# Nanobody design against a MarR family regulator

This site asks a binder to cover a mixed surface, where lysine and arginine side chains lie among amides, tyrosines and a few aliphatic groups. Any polar group buried there gives up water and needs a partner in return. The target was a bacterial MarR family EPS-associated transcriptional regulator, and the binder a 125-residue nanobody. All structures and binding effects were computed, not measured.

Target sequence: MDQDTNLKLLRYLEAHPQVSQRELAEHLGVSLGKANYCLKALIDKGMVKARNFKNSDNKRSYLYLLTPKGIERKASITVSFLQRKMEEYEHLKHEIAQLQQEVAENGANDEQAGGPKA

Starting nanobody: QVQLVESGGGVVQTGDSLMLSCTVSGHISKIYVSGWFRQTPRKQREFVAAIGSIDDDTIYGNSVKGRFTVSRDNAKNMVYLRMNSLKPEDTAVYFCAVAKTPIEDDEDPDLYDYWGQGTQVTVSS

Backbone model:
């Protein structure tokens, strides 16, 4: 399970500890089976604790709580994610600067082609 | 691998009681839900009952509520179904199943990871 999916899952559970697994799957854009697998992985790693909250109408409801390990992991992944986005921003920034130079050079050429009287 | 073996099936009369057992063996790291399903030749598997491992909370199908009791013994890795006040419509092959994830829809058989071979229960008029 990649770190981006882990981060999305930990953030969503922290904000919505009573979320159904079908809602969770919709939020993550994955199948119900994938959502179950990801959630089990976090529980097995001790990052999330599930408690049986209330059963009704042949349905189980779980309460999901981030453990201290889960909170620390979320923070660590958030730092790594930010660092990756900052690198992407710097790369994009350099590409934009290069394109701006190319436009300025093309504009200078157009001015020369259109006549030197300015 | 996890293996499930049901036992305790048989032929009984209307109004009788019967207890089914399910032995869970193999490498069992964590089981979240243990359930019982039943199947007749004419229908898809019908949910009967389930018990959660966290708080031993139980869920029953509407047709068996008040008559059947699901339980488990963690020390023996056993799941039980006590069936009281049996009726001819309870005649079916009964299957135990387990989920290794914290499933929320106990009556959905597709969410269970391991299944037993089944045991026949026949209730005579």
């Amino acid at each position: 399970m990649d770190q981006d999916t882990n981060l999305k899952l930990l953030r969503y559970l922290e904000a919505h500890p009573q979320v159904s697994q079908r809602e969770l799957a919709e939020h993550l854009g994955v199948s119900l089976g994938k959502a179950n697998y990801c959630l089990k992985a976090l529980i097995d790693k001790g990052m999330v604790k599930a408690r049986n909250f209330k059963n009704s109408d042949n349905k189980r409801s779980y309460l999901y709580l981030l453990t201290p390990k889960g909170i620390e992991r979320k923070a660590s992944i958030t730092v790594s994610f930010l660092q990756r986005k900052m690198e992407e921003y710097e790369h994009l920034k350099h590409e934009i600067a290069q394109l701006q130079q190319e436009v300025a050079e093309n504009g200078a050429n157009d001015e020369q082609a259109g006549g030197p009287k300015a | 691998q996890v293996q499930l073996v049901e036992s305790g099936g048989g032929v009984v009369q209307t109004g009788d009681s019967l207890m089914l057992s399910c032995t869970v063996s193999g490498h069992i790291s964590k089981i979240y839900v243990s359930g019982w399903f039943r199947q007749t030749p004419r229908k898809q598997r019908e949910f009967v009952a389930a018990i959660g491992s966290i708080d031993d909370d139980t869920i029953y199908g509407n047709s068996v509520k008040g008559r059947f009791t699901v339980s488990r013994d963690n020390a023996k890795n056993m799941v039980y179904l006590r069936m009281n006040s049996l009726k001819p419509e309870d005649t079916a092959v009964y299957f135990c199943a387990v989920a290794k994830t914290p499933i929320e829809d106990d009556e959905d058989p597709d969410l269970y990871d391991y299944w037993g071979q089944g045991t026949q229960v026949t209730v005579s008029s």

Numbering runs sequentially along each chain, without an antibody scheme. Every swap was made in the binder, and each mutant was compared with the parent sequence, the best design up to that point.

## E104L

Glu104 in CDR3 lay against target Ser20, Gln21 and Tyr62, and hydrogen-bonded to Tyr64 and the backbones of Gln21 and Arg60. With leucine, the modelled interface deteriorated sharply. No reliable pose emerged, probably because leucine cannot replace the carboxylate's hydrogen bonds.

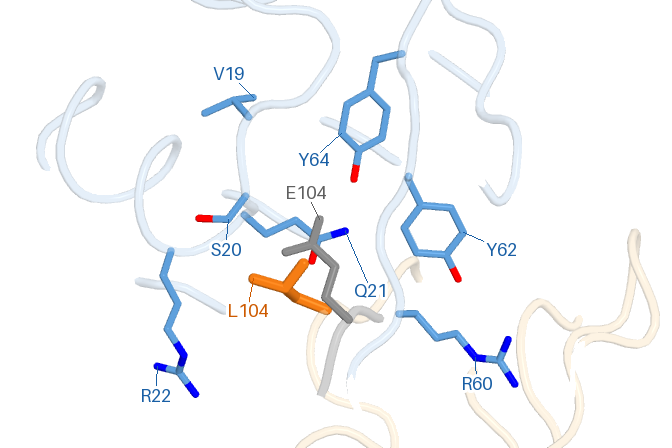
E104L laid onto the parent pose near target Gln21, Tyr62 and Tyr64, with the old side chain gray, the new one orange and target residues blue. Throughout, dashed lines are the polar contacts of just the one model drawn; the text counts only contacts that most of the models share.

## I103Y

Ile103 in CDR3 made a backbone hydrogen bond to target Tyr62. Tyrosine was expected to reduce affinity greatly. The mutant could not be placed with confidence; the larger ring may have disturbed the loop presenting that backbone.

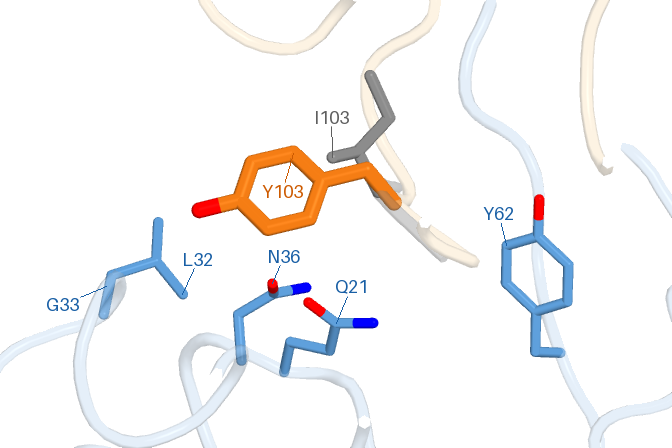
I103Y with target Gln21, Leu32, Asn36 and Tyr62.

## I59Q and T101E

Ile59 in CDR2 rested on target Asn55, Asn58, Lys59 and Arg60, and Thr101 in CDR3 on target Asn36 and Lys40. Predicted affinity was essentially unchanged, and the parent sequence stayed. Gln59 only grazed the target and Glu101 kept just Asn36, suggesting that the lost packing contributed little.

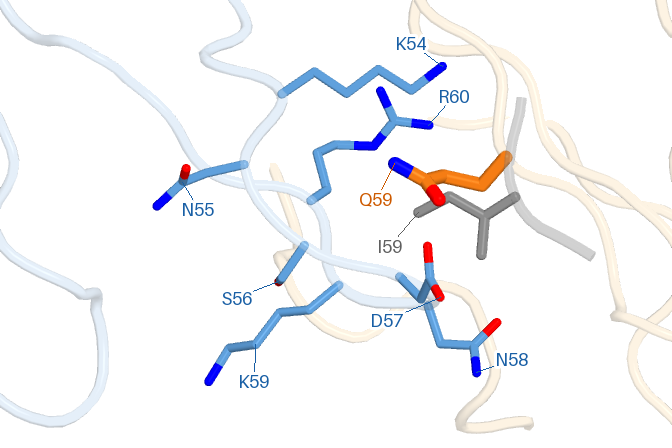
I59Q beside target Asn55, Asn58, Lys59 and Arg60.

## A50P

Ala50 in CDR2 had only a glancing contact with target Arg60. The modelled interface deteriorated with proline. No dependable pose remained, perhaps because proline removes a backbone NH and distorts the strand leading into CDR2.

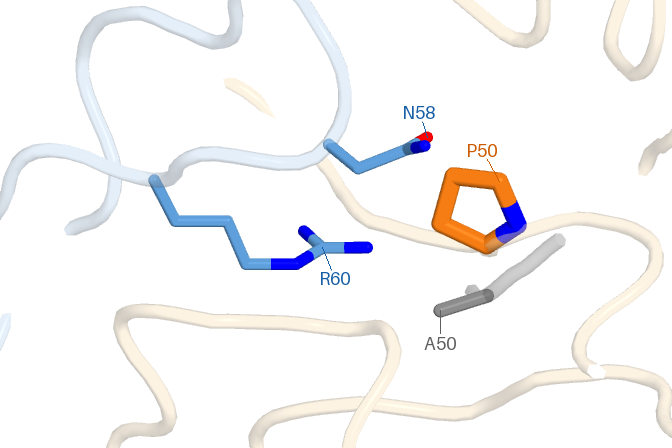
A50P near target Asn58 and Arg60.

## G52R

Gly52 in CDR2 scarcely reached target Arg60. Arginine was expected to enhance affinity, and this mutant became the parent sequence.

The new side chain hydrogen-bonded to target Asn52 and Tyr62 and packed against Arg60 and Tyr62. Binder Ile54 gained a backbone bond to target Asn52, and binder Glu104 a bond to target Ser61, while binder Ile59 kept only its Arg60 contact. Filling the space beside glycine with a long hydrogen-bond donor apparently outweighed the like charge of target Arg60.

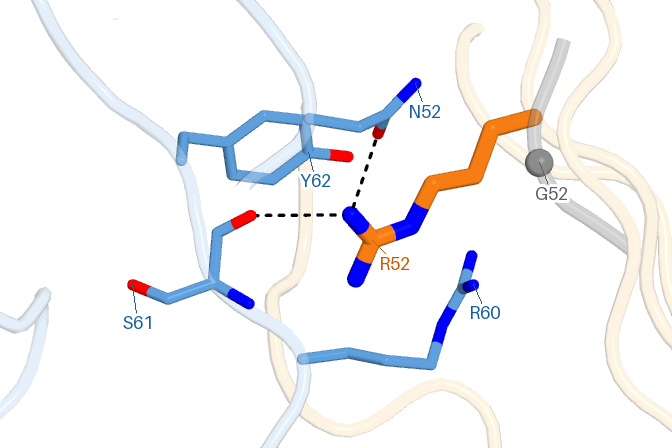
G52R among target Asn52, Arg60, Ser61 and Tyr62.

## K30L and D108T

Lys30 in CDR1 brushed target Lys40 and Asp44, while Asp108 in CDR3 had no lasting contact. The pair was expected to reduce affinity severely. There was no trustworthy pose, a result that such marginal contacts do not explain.

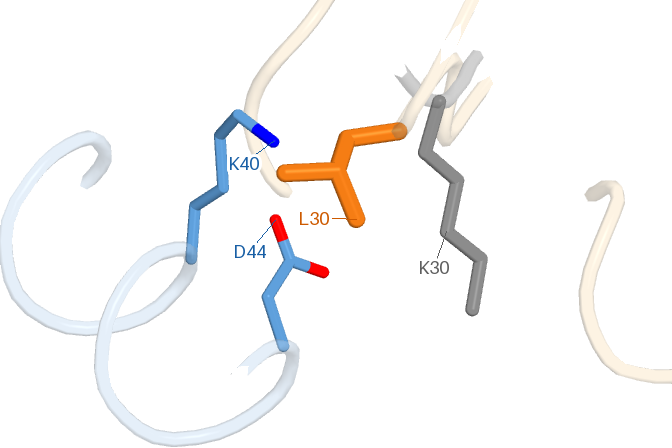
K30L laid onto the parent pose near target Lys40 and Asp44.

## E104D and L111D

Binder Glu104 now hydrogen-bonded to target Ser61 and the Gln21 backbone, and Leu111 in CDR3 just reached target Leu32. With two aspartates, the modelled interface deteriorated drastically and no pose was convincing. Aspartate keeps glutamate's charge but may be too short for its partners, although L111D could share the blame.

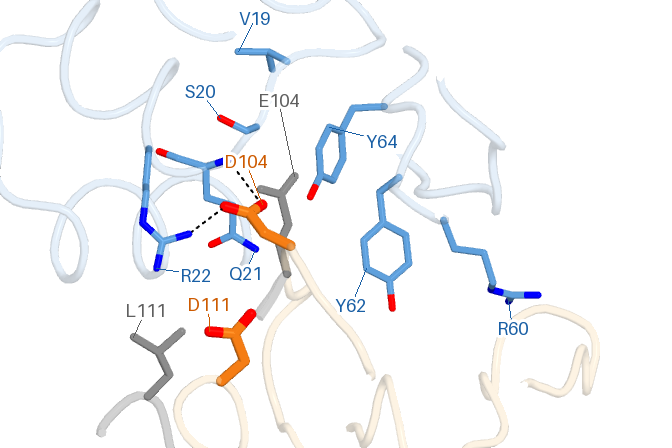
The E104D and L111D mutant near target Ser20, Gln21, Tyr62 and Tyr64.

## I54L and I59F

In CDR2, Ile54 packed against target Ala50 and Tyr62 and made a backbone bond to target Asn52; Ile59 leaned on target Arg60. A large reduction in affinity was predicted.

Leu54 lay against target Arg51, Asn52 and Tyr62 without the Ala50 contact or backbone bond, and Phe59 still met Arg60. Binder Asp55 gained a bond to target Asn52, but binder Arg52 lost its bond to target Tyr62. Either change of shape could have unsettled CDR2.

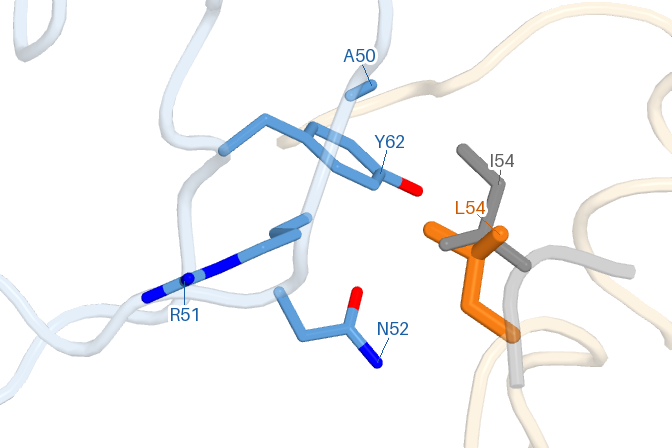
I54L with target Ala50, Arg51, Asn52 and Tyr62.

## K30D and P102L

Binder Lys30 skirted target Lys40 and Asp44. Pro102 in CDR3 packed against target Lys40 and Tyr62, its backbone bonded to Gln21. The modelled interface deteriorated markedly.

Asp30 formed a salt bridge with target Lys40 but sat near the like charge of Asp44. Leu102 kept target Gln21 and Tyr62 and traded Lys40 for Asn36 and Ile43, while binder Glu104 lost its bond to target Ser61. Repulsion or a loosened CDR3 may have outweighed the new contacts.

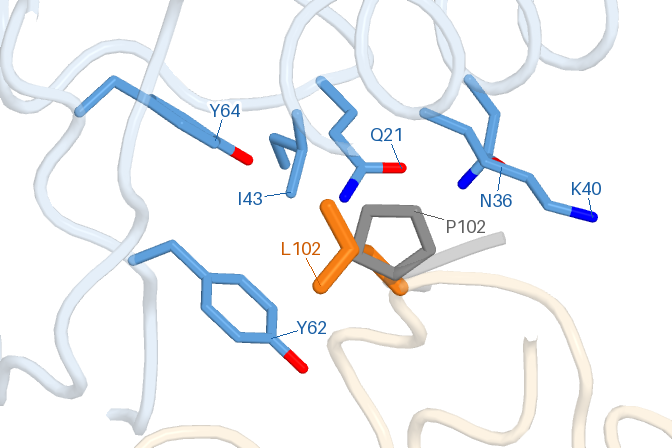
P102L among target Gln21, Asn36, Lys40, Ile43 and Tyr62.

## K100E and L111R

In CDR3, Lys100 and Leu111 made only fleeting contact with target Lys40 and Leu32, respectively. The modelled interface improved, and both swaps were carried forward.

Glu100 made a backbone hydrogen bond to target Lys40, and Arg111 packed against target Leu32 and bonded to Asn36. Removing a positive charge near Lys40 plausibly helped, as did arginine's reach and polar tip, but neither swap was tested alone.

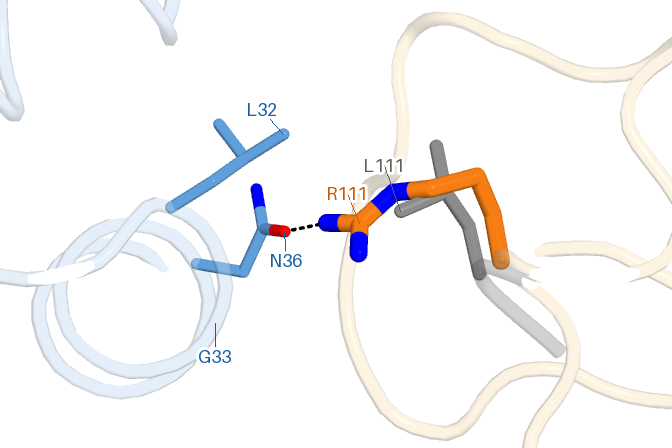
L111R beside target Leu32, Gly33 and Asn36.

## T101P and I103V

Binder Thr101 lay on target Asn36 and Lys40, and binder Ile103 held its backbone bond to target Tyr62. Together the swaps were expected to reduce affinity steeply. No clear pose was found; proline's constraint or valine's smaller bulk might have reshaped CDR3.

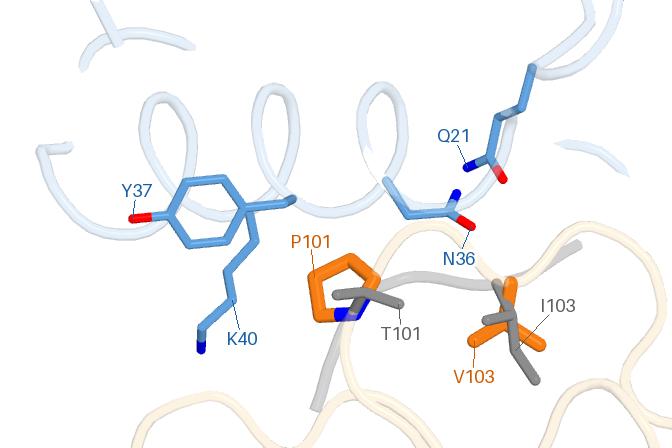
T101P and I103V laid onto the parent pose near target Gln21, Asn36, Tyr37 and Lys40.

## T101P and D113E

Binder Thr101 again started on target Asn36 and Lys40, whereas Asp113 in CDR3 had no stable partner. This combination was expected to enhance affinity and became the parent sequence.

Pro101 added target Tyr37 to the threonine's contacts, and the longer Glu113 packed against and hydrogen-bonded to the same tyrosine. Binder Glu100 exchanged its backbone bond for packing on target Tyr37 and Lys40. Engaging Tyr37 probably drove the gain. Because proline fitted here, I103V became the likelier cause of the previous loss, unless Glu113 compensated for the proline.

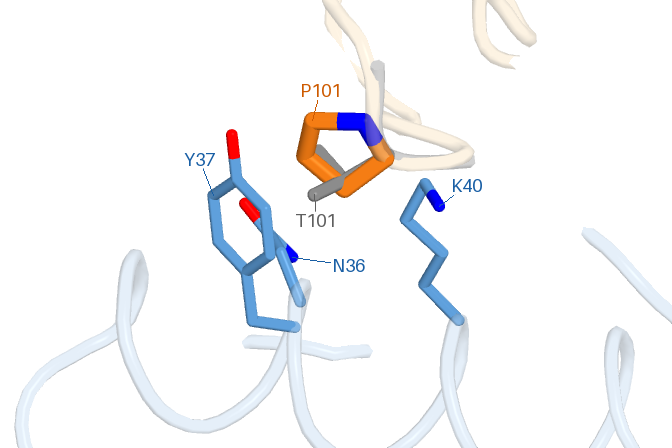
T101P against target Asn36, Tyr37 and Lys40.

## D55K and P102Y

Asp55 in CDR2 lightly contacted target Asn52, while binder Pro102 engaged target Gln21, Lys40 and Tyr62. The modelled interface deteriorated heavily, leaving no credible pose. As with leucine, replacing Pro102 may have cost CDR3 its shape, though the charge reversal could also have contributed.

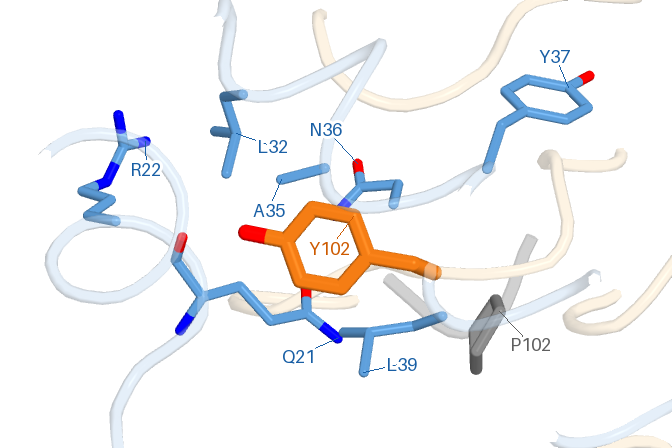
P102Y laid onto the parent pose near target Gln21, Leu32, Asn36 and Leu39.

## D105L and D106P

In CDR3, Asp105 formed a salt bridge with target Arg22, and Asp106 with target Arg60. Predicted affinity fell a long way, and the binding pose became uncertain. Losing both charge pairs was the likely cause, possibly compounded by backbone strain from proline.

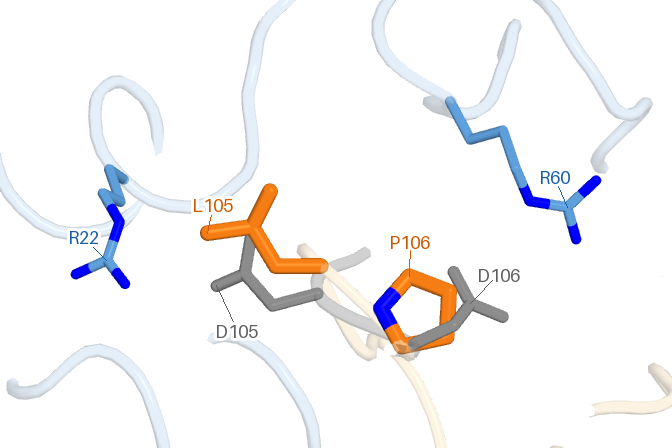
D105L and D106P laid onto the parent pose beside target Arg22 and Arg60.

## D57S and P101H

Asp57 in CDR2 touched target Asn52 and paired with Arg60; binder Pro101 covered target Asn36, Tyr37 and Lys40. These swaps were expected to reduce affinity substantially.

Ser57 hydrogen-bonded to both former partners but offered no charge. Neither His101 nor binder Glu100 packed against target Tyr37, and binder Ile54 lost its backbone bond to target Asn52. A new bond from binder Asp55 to Asn52 seemingly could not offset these losses.

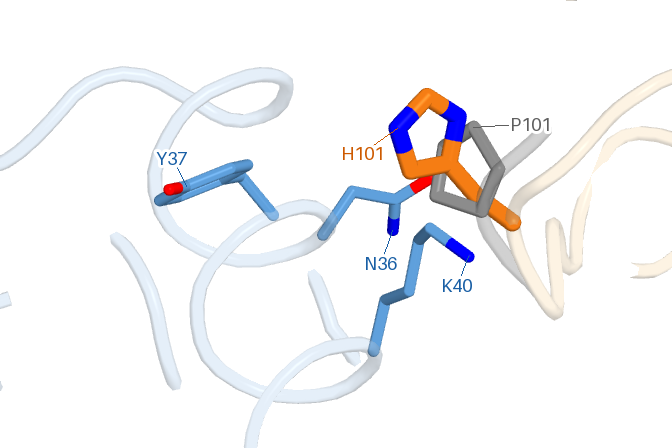
P101H with target Asn36, Tyr37 and Lys40.

## K30N and I59M

Binder Lys30 hardly met target Lys40, and binder Ile59 rested on target Arg60. The modelled interface held about level, so neither swap was kept. Asn30 bonded to target Asp44, Met59 retained Arg60, and binder Ser29 and Thr58 gained bonds to target Lys40 and Arg60, respectively. Such bonds may merely have replaced ones to water.

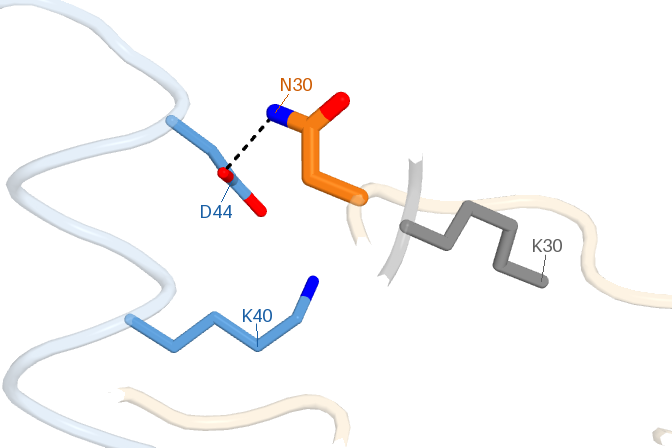
K30N near target Lys40 and Asp44.

## The final design and what the target wants

The best design carried G52R, K100E, T101P, L111R and D113E. Its interface was modelled confidently and was far better than the starting one.

Final nanobody: QVQLVESGGGVVQTGDSLMLSCTVSGHISKIYVSGWFRQTPRKQREFVAAIRSIDDDTIYGNSVKGRFTVSRDNAKNMVYLRMNSLKPEDTAVYFCAVAEPPIEDDEDPDRYEYWGQGTQVTVSS

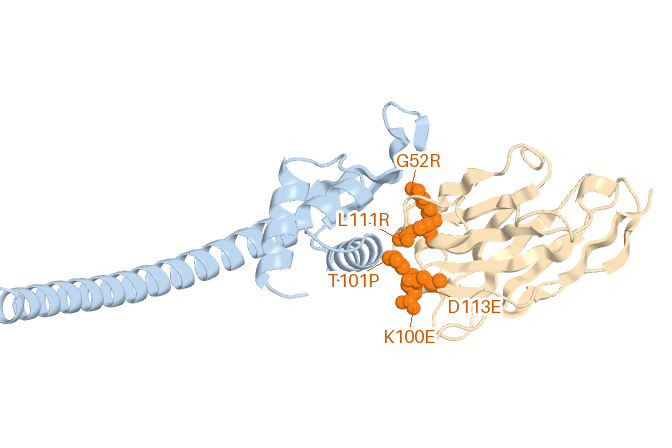
The final complex, with the target pale blue, the binder pale orange and the changed side chains as orange spheres.

The predictions favored an intact CDR3 core: Pro102 and Ile103 presenting their backbones to target Gln21 and Tyr62, and Glu104 reaching target Gln21 and Ser61. They also favored acidic residues at binder positions 57, 105 and 106, facing target Arg22 and Arg60. In CDR2, the preferred side chains were a long donor, Arg52, for target Asn52 and Tyr62, and the branched Ile54 against target Ala50 and Tyr62.

Along the target helix from Leu32 to Lys40, the models favored binder Glu100, a compact Pro101, and the long polar Arg111 and Glu113, although these arrived in pairs. Binder Tyr32 extended the contact to target Ile43 and Asp44, and position 59 tolerated glutamine or methionine.

The changes to avoid, by these predictions, were proline at binder position 50, substitutions at 102 to 104, and loss of the acids facing the target's arginines. Extra hydrogen bonds alone did not guarantee a better modelled interface.